We began with a 93-residue helical minibinder set against its target, an HTH LytTR-type domain-containing protein from Ligilactobacillus agilis.

The starting design: MTKDELREKLALLEQMLGEIDDYATSDEDDPSPYIERARRAAEAAGSPRMMEHLEEFVAAVEIESAADSTTPLFPVGVAVGEDILDVRARLAQ

The target: MKVKLELDPSLTEPEIIIKAPQLTPEVNELVQSLQLKSRQLIFYQGETEYYLALEKILFFEVSARRTWAHTSTQLHQVKASLKELEERLPRDFQSCSKGVILNTKQIYALTKNLAGCEIKFADSEKKVYVFRHYYQTLRDYLQERID

Modelled complex:
């Protein structure tokens, strides 16, 4: 695979173009990886491809051996493991337990207790629990972000 | 209950909460060492209520294993935490 870098001063942000003779699983996987870096996620329901901004995701969870992306109204299977997502997601996404990654930009309310905290979202009845081990890291990140 | 007995119970409750939290946040798939350490804490306390927490922990681990989800573990930690707060309040009297 050839890689070429072209500088274009007229761009306001970097642009990535993949030229390929056909859509293969390898090319599709590469596009999905780059979409995570560009703050988008691609997921599938049947033959339909959906392009979802990371900002609309409330949290990821593992359930029934699958990774799920939760929005306020929907649930979408993601073909990446939680481990792969942890390596590629921006710092706004923080671990809550071995099976949940929270989008901290989506926190509406946080209620502390000795086990950690409960997270509520503005437009959803969904809840996320942050275990004590991760709570201080979350608190430090939220304080750092305010500064 | 004496203040020394309350301090010992507090330490055992804190140990139990720690085992729940450590299991829920570790990469380790085997819950047995965490359950065993929590069991020892409950037995050392001689507390029927701590034995109930242990049973809830075991039940939550079974659900976690079947569903691949840590969500059932958090309420157990909350219940243990509530007992910690109660013991702390008694020590402050």
């Amino acid at each position: 695979m050839k890689v070429k870098l072209e500088l274009d001063p007229s761009l306001t942000e970097p642009e990535i173009i993949i030229k390929a003779p056909q859509l293969t699983p390898e090319v599709n996987e590469l596009v999905q990886s780059l979409q995570l870096k560009s703050r988008q996620l691609i997921f599938y329901q049947g033959e339909t491809e959906y392009y979802l901004a990371l900002e609309k995701i409330l949290f990821f969870e593992v359930s029934a051996r699958r990774t799920w992306a939760h929005t306020s109204t929907q649930l979408h299977q993601v073909k990446a493991s939680l481990k792969e997502l942890e390596e590629r997601l921006p710092r706004d996404f923080q671990s809550c337990s071995k099976g949940v990654i929270l989008n901290t930009k989506q926190i509406y309310a946080l209620t502390k207790n000795l086990a950690g905290c409960e997270i509520k979202f503005a437009d959803s009845e969904k809840k996320v629990y942050v275990f004590r081990h991760y709570y201080q890291t979350l608190r430090d990140y939220l304080q750092e972000r305010i500064d | 209950m004496t203040k020394d007995e309350l301090r010992e119970k507090l330490a055992l409750l804190e140990q139990m909460l720690g085992e729940i939290d450590d299991y829920a946040t570790s990469d380790e798939d085997d819950p047995s060492p965490y359950i065993e350490r929590a069991r020892r804490a409950a037995e050392a306390a001689g507390s029927p209520r701590m034995m109930e927490h242990l049973e809830e922990f075991v039940a939550a681990v079974e659900i976690e294993s079947a569903a691949d989800s840590t969500t059932p573990l958090f309420p157990v930690g909350v219940a243990v935490g509530e007992d910690i707060l109660d013991v702390r309040a008694r020590l402050a009297q």

The binder sat on two of its helices. From helix 1, Leu17 lay against target Leu114, Ala115 and Arg132, while Asp21 hydrogen-bonded to the backbone of target Arg132 and His133. Binder Tyr23, Ala24, Glu28 and Glu64 gathered around target Lys98. From helix 4, Phe74 settled between the target's 113–117 stretch and its Tyr129 and Phe131 rings.

Every structure and outcome here was computed, and none was confirmed by experiment. Each variant carried replacements in the baseline, the best binder up to that point.

## Variant 1

The Asp68→Glu, Ser69→Arg and Val78→Glu variant was predicted to lose affinity. Binder residue 68 moved from target Val62 to Val100, and residue 69 gave up its faint touch on Val62. A new hydrogen bond from Glu78 to target Asn113 apparently did not compensate.

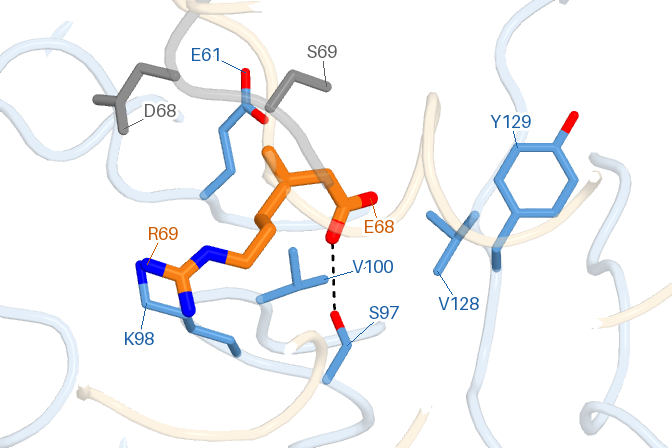
Asp68→Glu and Ser69→Arg near target Glu61 and Val100, with the old binder overlaid on the new pose, old side chains gray, new ones orange and target residues blue. In every panel, a dashed line is a polar contact in that particular model; a bond that most other predictions lack is treated as absent in the text.

## Variant 2

So, Glu14→Val, Asp21→Val and Ser26→Asp versus the baseline: predicted binding was far weaker. The binder could no longer be placed reliably. Valine cannot accept the hydrogen bonds Asp21 took from the target backbone, a plausible cause, though not an isolated one.

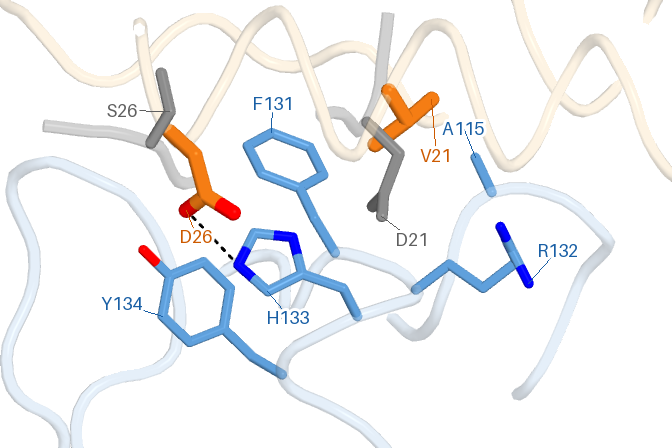
Asp21→Val and Ser26→Asp, with target Phe131, Arg132 and His133.

## Variant 3

After Thr70→Ser, Leu73→Phe and Leu85→Met, computed affinity stood far below the baseline's. Ser70 kept the hydrogen bond to target Ser97 but, lacking threonine's methyl group, lost the surrounding packing. The other two kept their partners, while binder Ala24 and Glu28 lost their bonds to target Lys98.

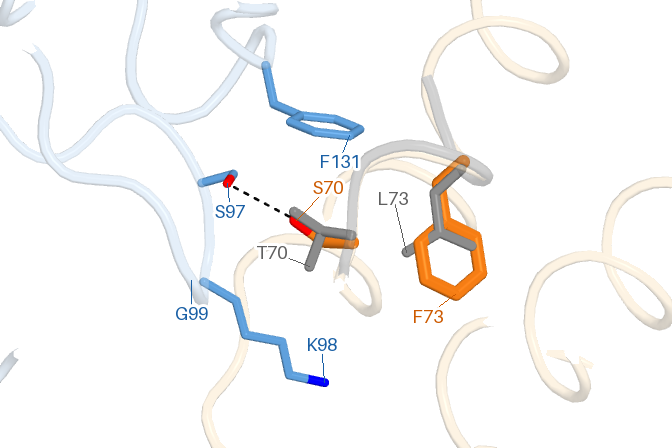
Thr70→Ser and Leu73→Phe, with target Ser97, Lys98 and Phe131.

## Variant 4

The Thr25→Glu, Glu28→Tyr and Gly81→Met variant was expected to lose a great deal of affinity. No trustworthy pose emerged to explain why. Thr25 had nestled against target Phe131, His133 and Tyr134, where a longer, charged side chain may have fitted poorly.

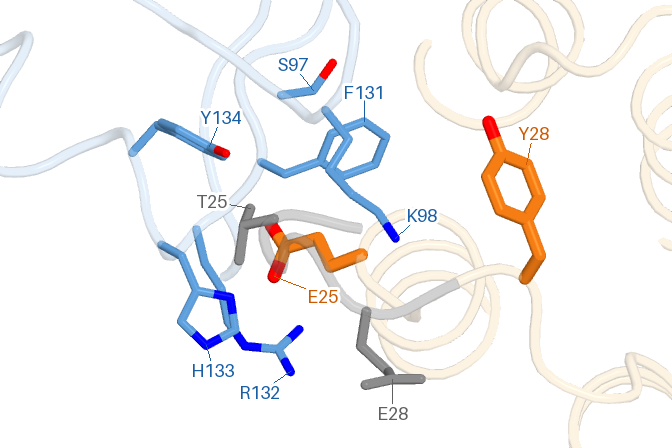
Thr25→Glu and Glu28→Tyr, with target Lys98, Phe131 and Tyr134.

## Variant 5

Next, Leu17→Met, Thr71→Gly and Pro75→Gln against the baseline: the variant bound tighter in prediction. Met17 kept leucine's partners, and Gly71 and Gln75 only grazed target Tyr129. Binder Glu64 even lost its salt bridge to target Lys98, and Thr70 its hold on target Ser97. The contacts did not explain the gain, though removing a proline may have eased helix 4. This became the baseline.

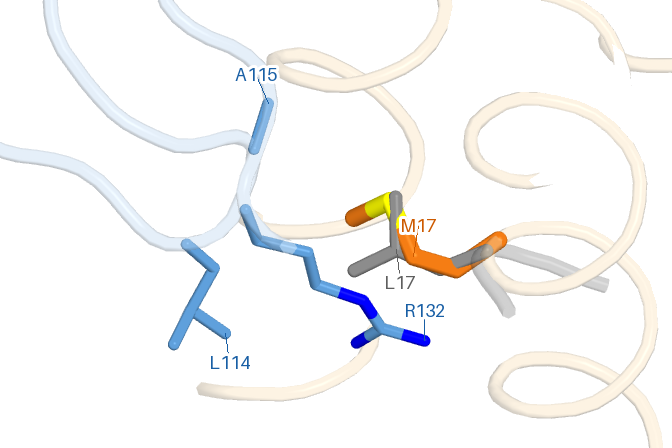
Leu17→Met, with target Leu114, Ala115 and Arg132.

## Variant 6

With Gly18→Ser, Gly71→Ala and Gly81→Glu, modelled affinity fell far below the baseline's. Ala71 met target Tyr129, and Glu81 reached target Leu114 and formed a salt bridge with Arg132. But binder Met17 lost those same two partners, suggesting that the glutamate displaced useful packing.

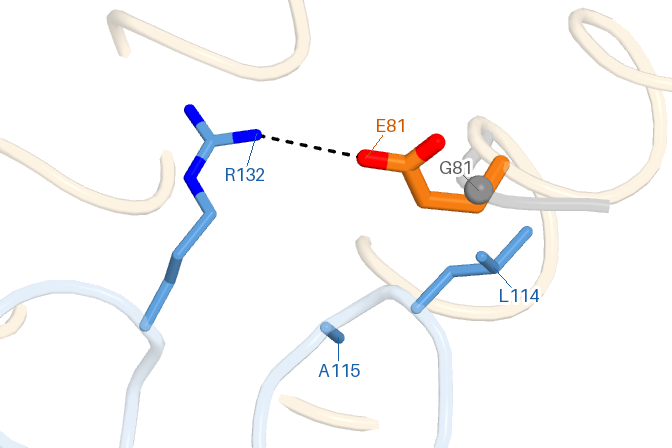
Gly81→Glu, with target Leu114, Ala115 and Arg132.

## Variant 7

The Tyr23→Gln, Leu73→Phe and Leu85→Pro variant was predicted to lose affinity heavily. Gln23 kept its backbone bond to target Lys98 but lost the ring's packing, while Phe73 still met target Phe131. Pro85 let go of target Leu114 and may also have distorted helix 4.

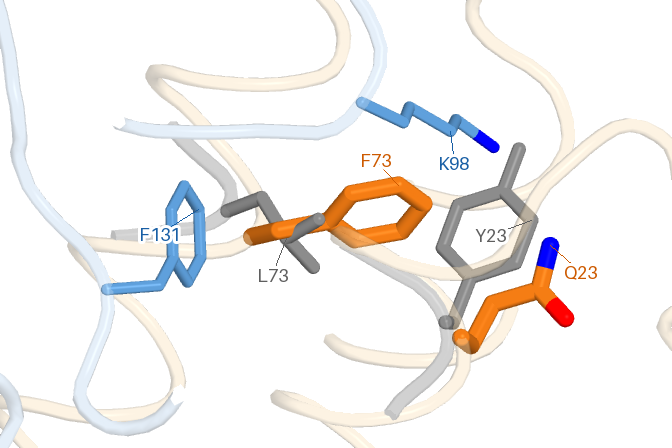
Tyr23→Gln and Leu73→Phe, with target Lys98 and Phe131.

## Variant 8

So, Tyr23→Phe, Asp68→Glu and Leu85→Glu versus the baseline: predicted binding was about the same. Phe23 held target Lys98 as tyrosine had, suggesting that the hydroxyl was dispensable. Glu68 lost the hydrogen bond to target Ser63, and Glu85, despite its charge, still leaned on target Leu114. The baseline stayed.

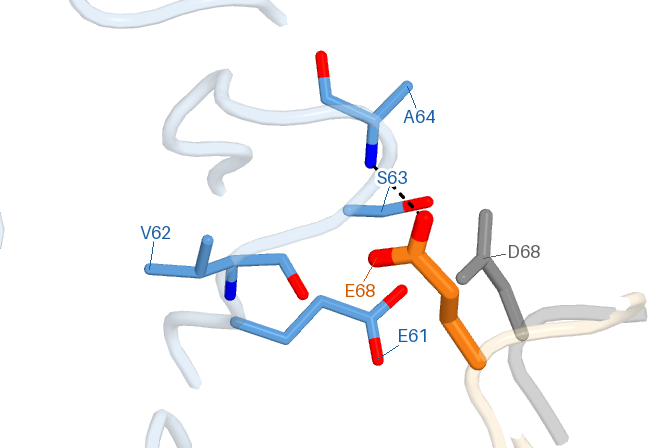
Asp68→Glu, with target Glu61, Val62 and Ser63.

## Variant 9

After Met17→Tyr, Ala24→Asp and Arg88→Tyr, computed affinity stood far below the baseline's. Tyr17 made hydrogen bonds to target Leu114 and Arg132 but lost methionine's nonpolar contact with Leu114 and Ala115. Binder residue 24 lost its backbone pairing with target Lys98, and Asp21 traded its bonds to the target backbone for a salt bridge with Arg132. The new polar contacts seemed a poor exchange.

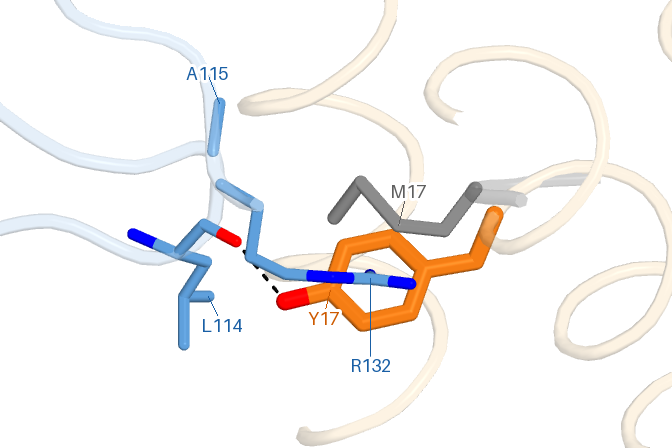
Met17→Tyr, with target Leu114, Ala115 and Arg132.

## Variant 10

The Met17→Gly, Phe74→Met and Leu85→Ile variant was expected to lose affinity. Without a side chain, binder residue 17 dropped out of the interface. Met74 reached most of the ring's partners but missed target Cys117, while Ile85 stayed on target Leu114. Thinner packing at either 17 or 74 could have been responsible.

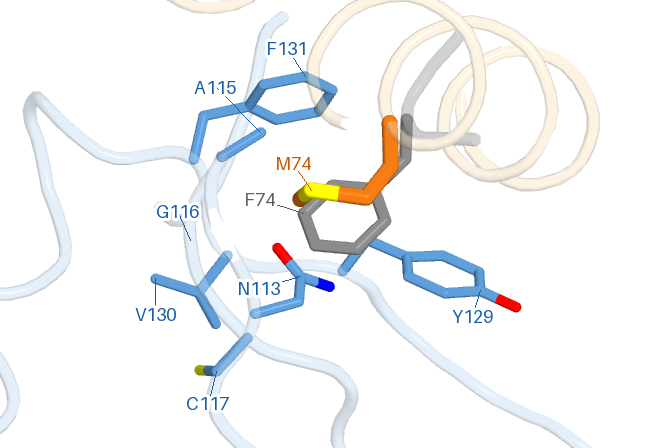
Phe74→Met, with target Cys117, Tyr129 and Phe131.

## Variant 11

Then Met17→Lys, Asp21→Glu and Ser26→Ala against the baseline: modelled binding was far weaker. Lys17 found no stable partner, Glu21 lost the bonds to the backbone of target Arg132 and His133, and the pose shifted. Glutamate preserves aspartate's charge, so length may have mattered at 21.

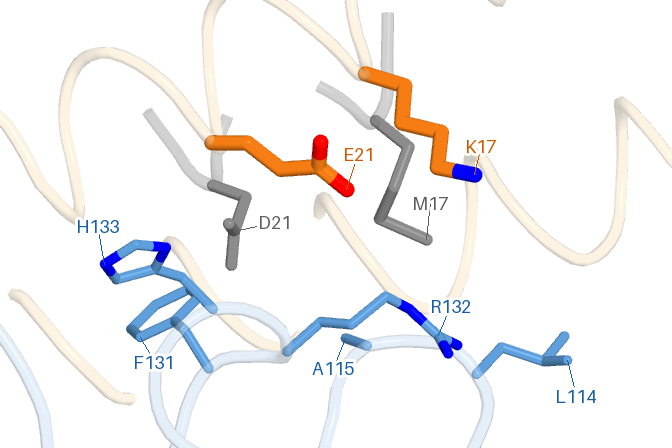
Asp21→Glu and Met17→Lys, with target Leu114, Arg132 and His133.

## Variant 12

After Ala59→Val, Glu64→Asp and Thr70→Ala, predicted affinity stood above the baseline's. Val59 and Asp64 made no lasting target contact, and Ala70 only light ones. Nearby, however, binder Ala66 paired backbones with target Val62 and rested on Gly99, while the backbone of binder Ala67 bonded to target Glu61. The benefit seemed indirect, a better seating of the start of helix 4. All three replacements were carried forward.

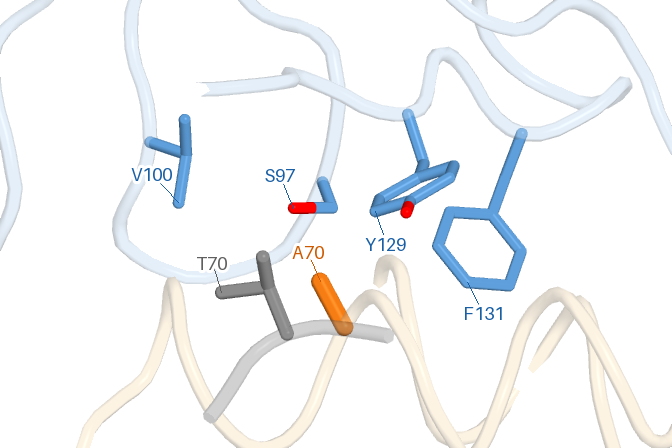
Thr70→Ala, with target Ser97, Tyr129 and Phe131.

## Variant 13

The Glu36→Arg, Glu52→Gln and Gly77→Ala variant was predicted to lose affinity. The first two lay outside the interface. Ala77's methyl reached target Ala115, but binder Met17 lost target Arg132, and Ala66 lost its bond to target Val62 and its contact with Gly99. A local gain may have unsettled the wider fit.

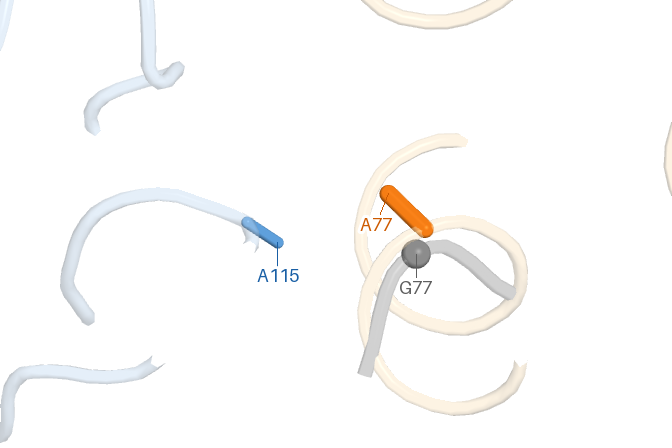
Gly77→Ala, with target Ala115.

## Variant 14

So, Pro72→Ala, Val78→Lys and Val80→Ile versus the baseline: computed binding was tighter. None gained a contact itself, and Lys78 merely brushed target Asn113 and Ala115, as valine had. Yet binder Asp64 now bonded to the backbone of target Ala64, and binder Ala66 added a bond to target Glu61 and packing against Val62. Losing the proline perhaps helped helix 4 settle. This became the baseline.

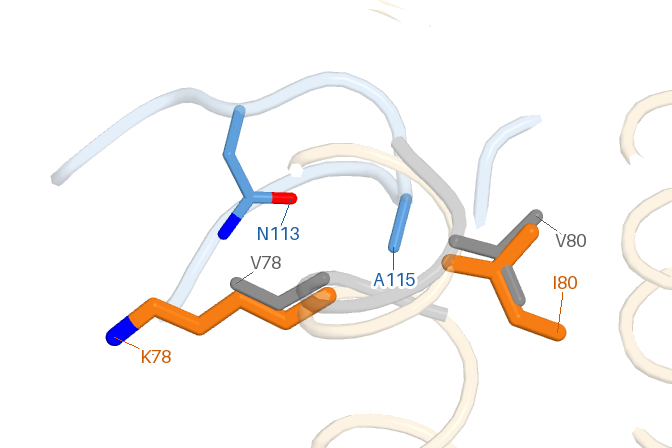
Val78→Lys and Val80→Ile, with target Asn113 and Ala115.

## Variant 15

With Ala67→Arg, Phe74→Met and Lys78→Leu, expected affinity lay far below the baseline's. Met74 lost target Asn113, Gly116 and Cys117, although Leu78 picked up Asn113. Arg67 kept its backbone bond to target Glu61 but lost the packing there, and binder Ser65 lost its bond to that glutamate. Again, methionine seemed to fill the site less well than a ring.

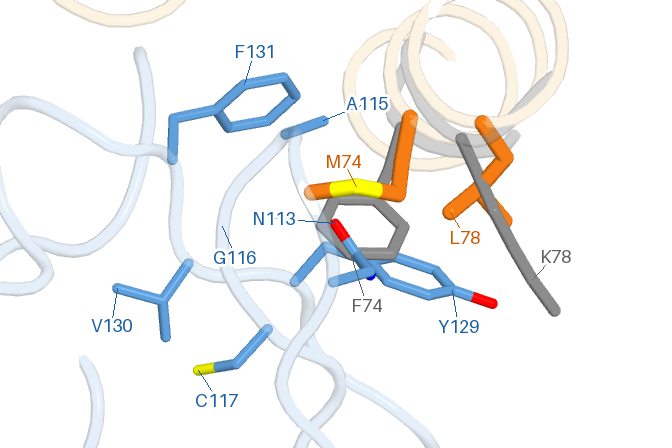
Phe74→Met and Lys78→Leu, with target Asn113, Tyr129 and Phe131.

## Variant 16

The Ala66→Ser, Gly71→Lys and Arg90→Gln variant was predicted to keep roughly the baseline's affinity. Ser66 preserved the backbone bonds and added a hydrogen bond to target Val62, and Lys71 lay along target Tyr129. Gln90 stayed clear of the target, and binder Ala67 lost target Phe59. Gains and losses may have cancelled, and the baseline stayed.

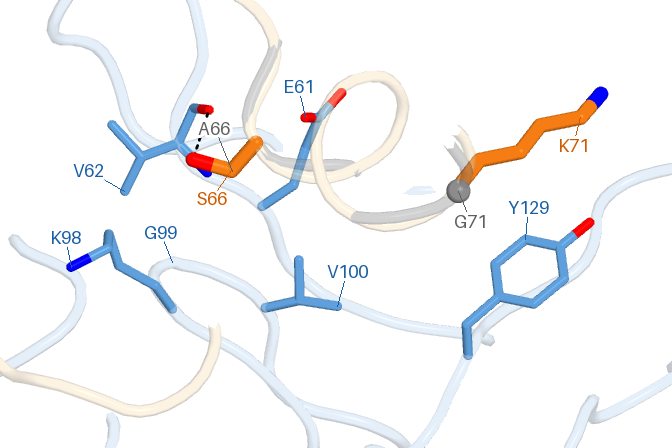
Ala66→Ser and Gly71→Lys, with target Glu61, Val62 and Tyr129.

## What the predictions favored

The best design was variant 14: MTKDELREKLALLEQMMGEIDDYATSDEDDPSPYIERARRAAEAAGSPRMMEHLEEFVVAVEIDSAADSAGALFQVGKAIGEDILDVRARLAQ

It combined the replacements of variants 5, 12 and 14, and was predicted to bind far better than the start, with a confidently modelled interface.

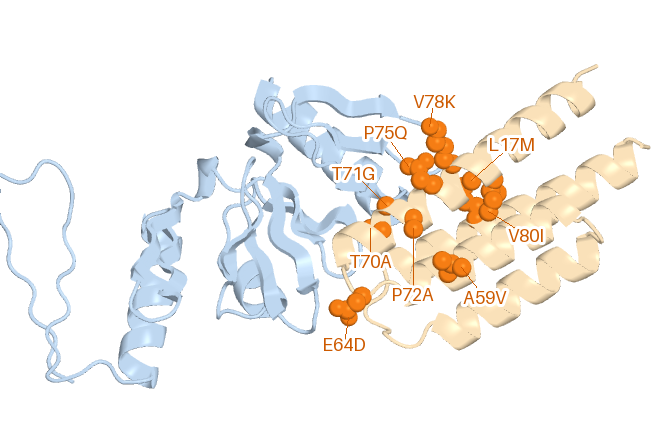
The whole final complex, with the target pale blue, the binder pale orange and side chains that differ from the start as orange spheres.

Because replacements came in groups, the lessons for single positions remained inferences. On helix 1, the predictions favored methionine or leucine at 17 against target Leu114 and Ala115, and aspartate at 21, a short acceptor for the backbone of target Arg132 and His133. An aromatic ring at binder 23 and backbone bonds from 23, 24 and 28 held target Lys98, while the small binder residues Ala24 and Thr25 covered target Phe131.

On helix 4, they favored phenylalanine at 74 and leucine at 73, both against target Phe131, with Ile84 and the more tolerant position 85 on target Leu114. Small residues at binder 66 and 67 suited a close backbone approach to target Glu61 and Val62, supported by binder Asp64 and Ser65.

The predictions argued against proline in helix 4, larger residues at binder Gly77 and Gly81, and above all new polar contacts bought at the cost of nonpolar packing or hydrogen bonds to the target's backbone.